Designing a minibinder against a Nudix hydrolase

The target is a Nudix hydrolase from Pentapetalae: MVVGCLIEHDNKILLCKRNIQPSYGLWTLPAGYMEIGESASEGAIRETWEEAGAKVEVISPFAQLDIPLIGQTYMIFLAKLITPHFSAGPESLECRLFALDDIPFESLSFSSMLVTLNLYIEDIKVGRPKFHYGIINKRPGTSPSEIHAYTLDYHLRT

The starting binder is: GPSVTEAELLRLAAEANRFRDAAEAGEDLSEREVERVLDKIMEAIAVMRRSGGRSRREKRLLKMAAGFARFLDEMLSAIEQAREEARRR

The predicted pose of the binder on its target:
Amino acid sequence: MVVGCLIEHDNKILLCKRNIQPSYGLWTLPAGYMEIGESASEGAIRETWEEAGAKVEVISPFAQLDIPLIGQTYMIFLAKLITPHFSAGPESLECRLFALDDIPFESLSFSSMLVTLNLYIEDIKVGRPKFHYGIINKRPGTSPSEIHAYTLDYHLRT
Amino acid sequence: GPSVTEAELLRLAAEANRFRDAAEAGEDLSEREVERVLDKIMEAIAVMRRSGGRSRREKRLLKMAAGFARFLDEMLSAIEQAREEARRR
């Protein structure tokens, strides 16, 4: 299981610019594999500290995104910065807070980031964050950089 | 199965990057070769995740391998989509 955080601070989202291949120089949420001896939320907090030098409080689970072909599952937690401090770790070139309207969708590292951020923006528009489950798929006839380029199959929401 | 070394993972990463470069240049990709490289990367991930105690280098290698697996999966999806669109013409 890959665990990570969608990090809120002052109506902005913290993203990390990748300093590793593939997708070098593209933006991502801090995430990595859960380790033996920790919970999924503890792993997400640890990965956030390692990649962004950020201390966060986990608020709730936000999304489970399945990628069956490669046996990957993303577990993404909604989190808040405890303090307004962050600094890029070795796997990040830069960490930056983005207003929702400024999120660089055409420069996101993977479909999982695009789907996660689209779901969050939609939830905020209609009220508040919800929990999402699904299998990531690309919509036929769309550009990969489009906001709605990827959808969740078997999407469960609450 | 075979153990994963940093040299082997870097070689697989180079193959994955060549697939990206070929796709960006508009060259045809062998779906079979992309799948072969993906399978080897998936095997490497499984081996690295079974290892105890991870150094900073090993954790970075695992993140890189996971990233390439996602990248190649998305590439396979794009190849399949292009084939479907061509069939509909």

Every structure and every effect on binding here comes from a prediction, and none has been measured.

The model suggests that R70H leaves affinity for the target far higher than before. On the binder's third helix, R70 hydrogen-bonds to target Y74 but sits close to the like charge of target R18. Histidine keeps contact with target Y74 and F110, adds I67 and hydrogen-bonds to S112. A compact, mostly uncharged ring probably fits this partly aromatic site while easing the repulsion. This variant becomes the incumbent, the design that later swaps build on.

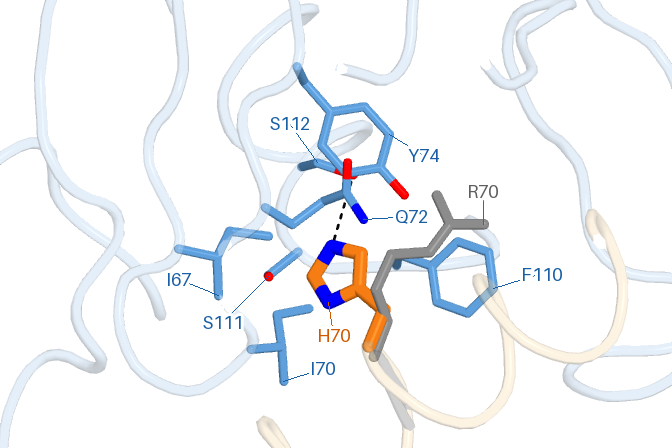
R70H, with the old side chain gray, the new one orange, and target I67, Y74, F110 and S112 blue. Dashes in these pictures mark polar contacts in a single prediction; the text goes by what most predictions agree on, which may be fewer bonds.

Think of K63N+A66V+F71Y+D73L as a large predicted downgrade to binding. The model cannot place this variant reliably, so only the old contacts offer clues. Binder K63 forms salt bridges with target E47, E51 and E91, which asparagine cannot do, and branched valine might crowd target Y33 where A66 fits. No single swap can be blamed, and the incumbent stays.

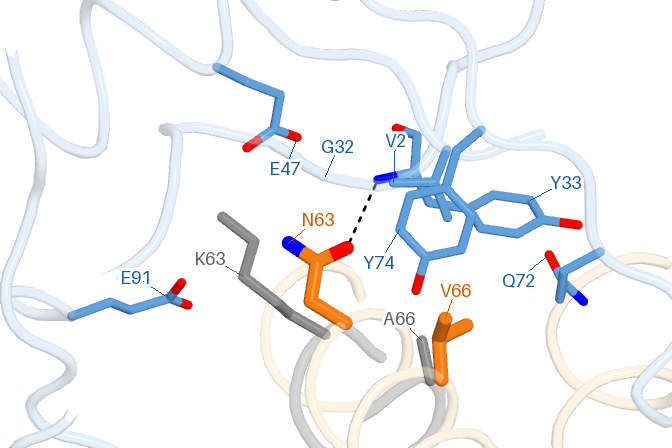
K63N and A66V near target Y33, E47 and E91.

With L62Q+K63R+G67S+D73A, predicted affinity falls sharply, again without a dependable structure. Arginine preserves the charge at binder position 63, so that charge alone cannot secure the interface. The variant also trades away hydrophobic L62, which rests against target Y33, and shortens D73 beside target I67 and L69. The cause remains open.

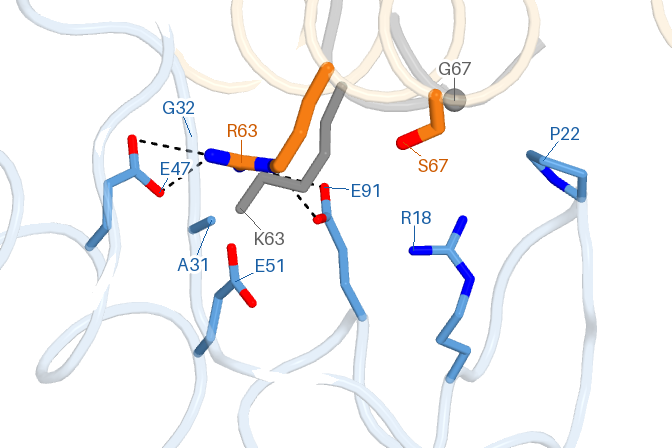
K63R and G67S near target R18, P22, E47, E51 and E91.

Next comes R60K+A69F+H70V+E85F; binding drops steeply, per the model, and the placement is too uncertain to read. Valine lacks the ring and the hydrogen bond to target S112 that binder H70 supplies. Phenylalanine may also be too bulky where binder A69 meets target I70. Both are plausible causes, though neither is isolated.

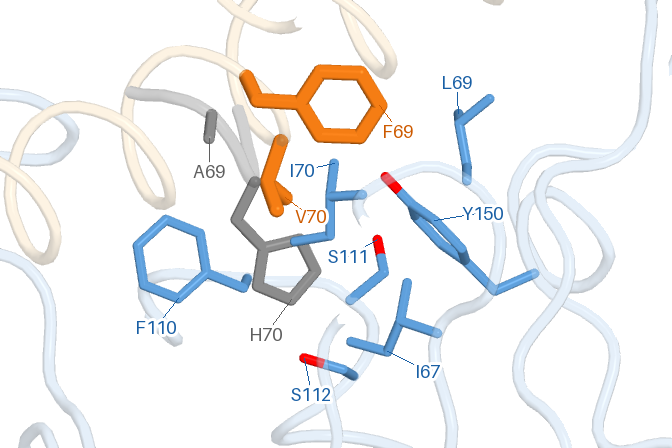
H70V and A69F near target I67, L69, I70, F110 and S112.

The model suggests that S77D leaves affinity about where it was. Binder S77 only grazes target K138, whereas aspartate lies against it and hydrogen-bonds to target Y150. An acid near a lysine is reasonable chemistry, but binder Q81 loses its contact with target P140, and gains and losses may cancel. The swap is set aside.

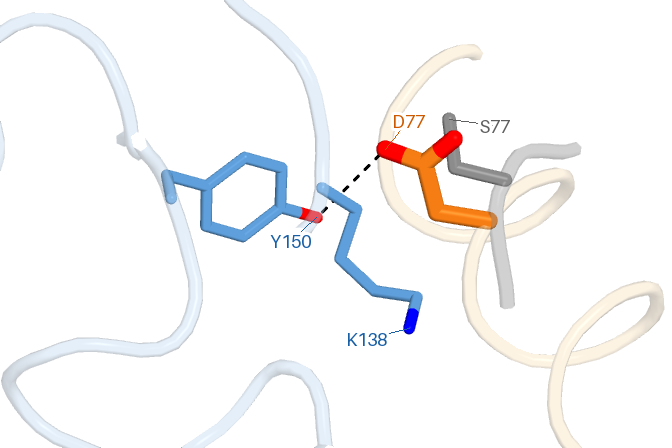
S77D beside target K138 and Y150.

Count R54M+H70R+E74R+E85Y as a major downgrade to predicted binding. No trustworthy complex emerges. H70R undoes the earlier gain, and E74R replaces an acid that hydrogen-bonds to target S111. Adding positive charge near target R18 and K138 is a likely liability, while binder R54 and E85 had only marginal contacts to lose.

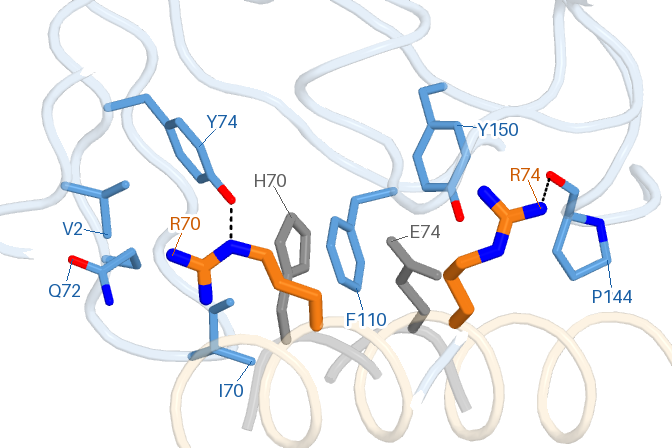
H70R and E74R near target Y74, F110 and Y150.

As a result of M64N+F68W+F71Y+Q81A, computed affinity decreases. Binder W68 still covers target Q21 and P22, Y71 touches P22, A81 keeps P140, and N64 stays peripheral. The losses appear elsewhere, as binder R60, L62 and A69 let go of target I20, Y33 and I70, respectively. Larger rings may shift the helix, but the local contacts do not explain the decline.

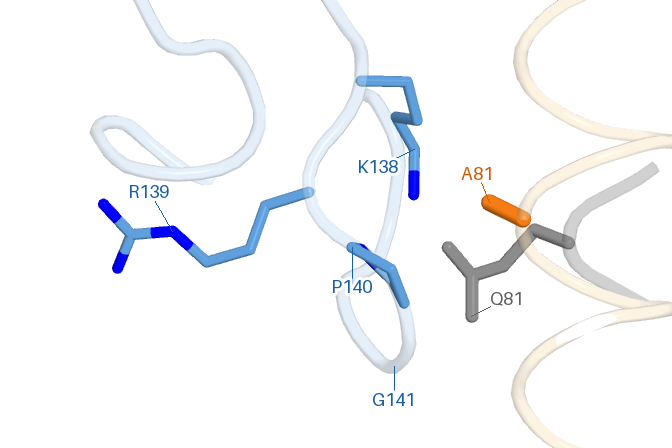
Q81A beside target K138, R139, P140 and G141.

Try R49L+G67Q+A69S+Q81W, and binding drops in the model. Binder Q67 hydrogen-bonds to target R18 and lies against P22 and F110, while W81 spreads over the target loop from T142 to P144. However, binder L49 loses arginine's contact with target Y33, and S69 puts a polar group beside target I70, albeit with a hydrogen bond to Q72. New contacts do not guarantee a better design, and the incumbent stands.

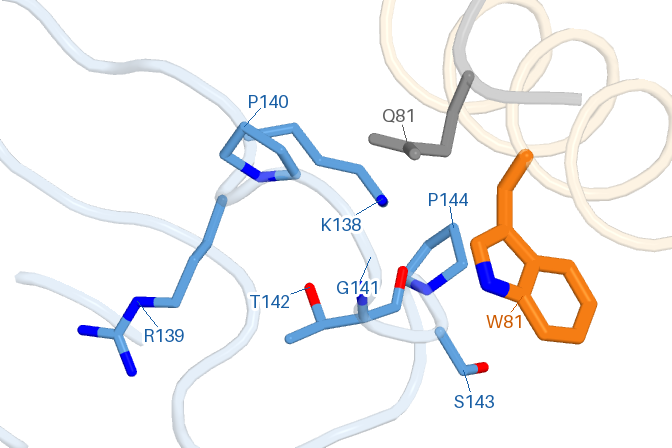
Q81W along the target stretch from K138 to P144.

The model suggests that E74D leaves affinity essentially unchanged. The shorter acid gives up contact with target F110 but still hydrogen-bonds to the side chain and backbone of target S111. Those bonds seem to matter more than side-chain length. The incumbent keeps E74.

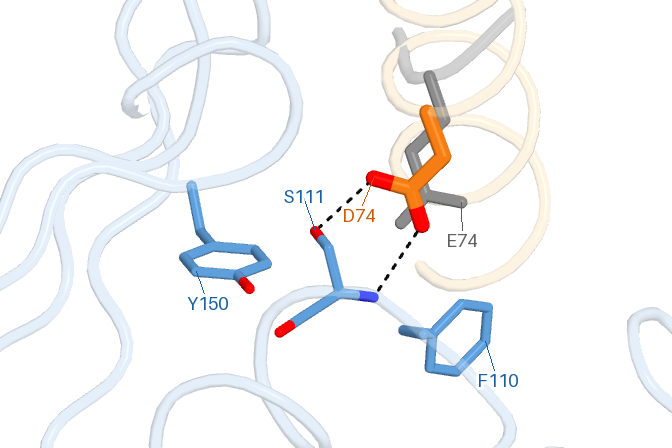
E74D near target F110, S111 and Y150.

Think of G67Q+E74D+S77D+Q81W as a predicted upgrade to binding. Binder Q67 reaches target R18, P22 and F110, where glycine has no side chain to offer. D74 holds target S111, D77 meets K138 and hydrogen-bonds to Y150, and W81 leaves P140 to cover T142 through P144, bonding to the T142 backbone. The acidic swaps were neutral alone, and the others appeared in a losing variant, so the credit belongs to the combination, which becomes the incumbent.

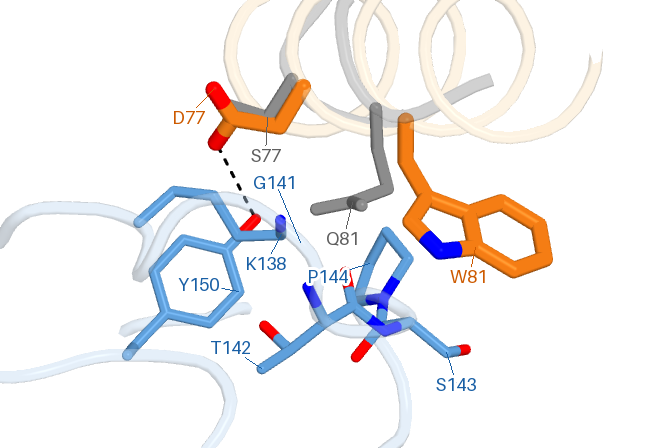
Q81W and S77D near target K138, T142, P144 and Y150, with the old binder overlaid on the new pose.

With K59G+A66S+F71L+D77H, modelled affinity decreases. Glycine removes the salt bridge from binder K59 to target E35 and tends to destabilize helices. H77 trades the hydrogen bond to target Y150 for one to the T142 backbone, S66 adds one to target Y33, and L71 still touches target P22. New salt bridges from binder D73 and D74 to target K138 evidently do not compensate. The variant is dropped.

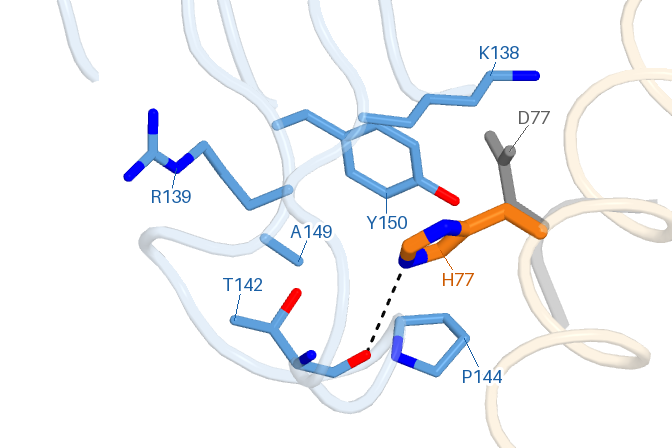
D77H near target K138, T142, P144 and Y150.

Try N17S+K63Y+A66F+Q67L, and binding holds roughly steady, per the model. Binder Y63 surrenders the salt bridges to target E47, E51 and E91, but contacts V2, G32 and Y33 and hydrogen-bonds to the A31 backbone. F66 nestles among target V2, I70, Q72 and Y74. L67 loses the bond to target R18, and S17 loses touch with target Q21. Added hydrophobic contact may offset the polar losses, so the lysine is replaceable in this setting. The incumbent is unchanged.

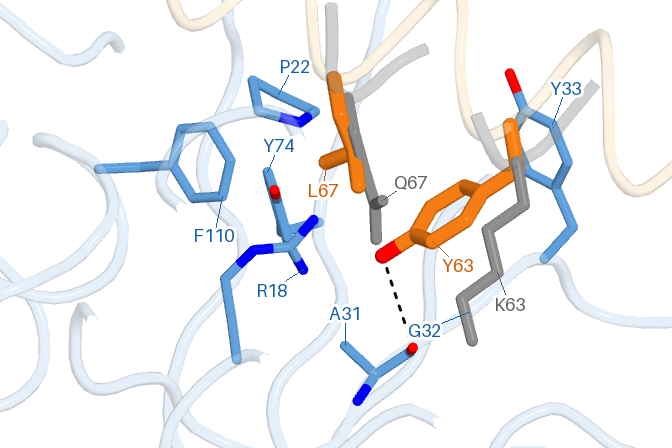
K63Y and Q67L near target R18, P22, A31, Y33 and F110.

The model suggests that R49L+K59T+L62A+D74E leaves affinity lower than before. Binder T59 still touches target E35 but cannot form a salt bridge, echoing the variant with K59G. L49 only brushes target Y33, A62 rests against it, and E74 keeps the bonds to target S111. Since the acids at 74 were interchangeable earlier, suspicion falls on the other swaps. Binder H70 also loses some contact with target S112, and the incumbent stays.

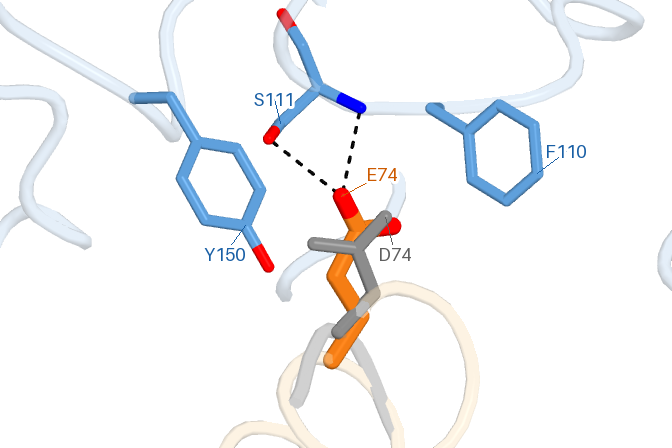
D74E near target F110, S111 and Y150.

Regard F68K as a severe downgrade to predicted binding. Binder F68 lies against target Q21 and P22, and with lysine the model finds no convincing way to seat the binder. This single swap isolates the position. Aromatic rings stack well on proline, and a flexible, charged chain probably cannot substitute. Tryptophan preserved these contacts earlier, which fits that reading. F68 is retained.

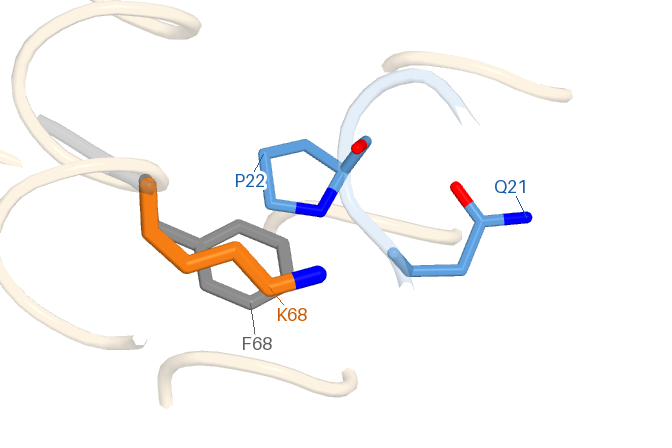
F68K beside target Q21 and P22.

As a result of M42N+S51K+D73L+A78Q, predicted affinity increases. On the binder's second helix, N42 keeps contact with target I70 and adds a hydrogen bond to the L69 backbone. L73 replaces a charge beside target I70 with a hydrophobic chain that also reaches L69. Q78 settles against target P144, while loop residue K51 makes no lasting contact. A better match to the target's L69 and I70 is a plausible explanation, though no swap is isolated and D73L also appeared in a losing variant. These swaps are kept.

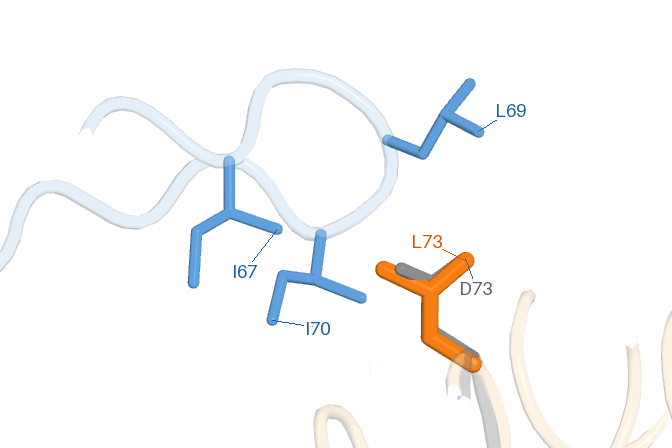
D73L beside target I67, L69 and I70.

This incumbent is the best design overall, with a confidently modelled interface and far stronger predicted binding than the start. It carries M42N+S51K+G67Q+R70H+D73L+E74D+S77D+A78Q+Q81W.

Its sequence is: GPSVTEAELLRLAAEANRFRDAAEAGEDLSEREVERVLDKINEAIAVMRRKGGRSRREKRLLKMAAQFAHFLLDMLDQIEWAREEARRR

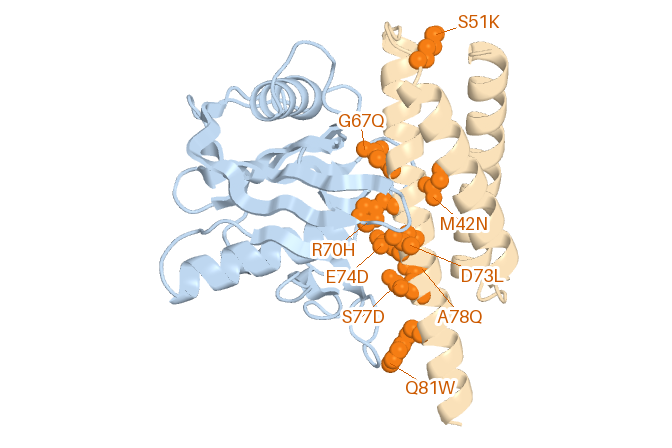
The final complex, with the target pale blue, the binder pale orange and the changed side chains as orange spheres.

The predictions favor an interface carried mainly by the binder's third helix. The clearest preferences are histidine at 70, between target I67, Y74, F110 and S112, and phenylalanine at 68, against target Q21 and P22. Either acid at 74 serves target S111. Lysine at 59 pairs with target E35, and lysine at 63 with E47, E51 and E91, although tyrosine at 63 is tolerated alongside other swaps.

Support for the remaining positions comes from combinations. These favor glutamine at 67 toward target R18, aspartate at 77 toward K138 and Y150, and glutamine at 78 and tryptophan at 81 near P144. Around target L69 and I70, they favor leucine at 73, a small alanine at 69 and asparagine at 42 to reach the backbone. The predictions argue most clearly against arginine at 70 and lysine at 68, and more tentatively against giving up K59, R49 or A69.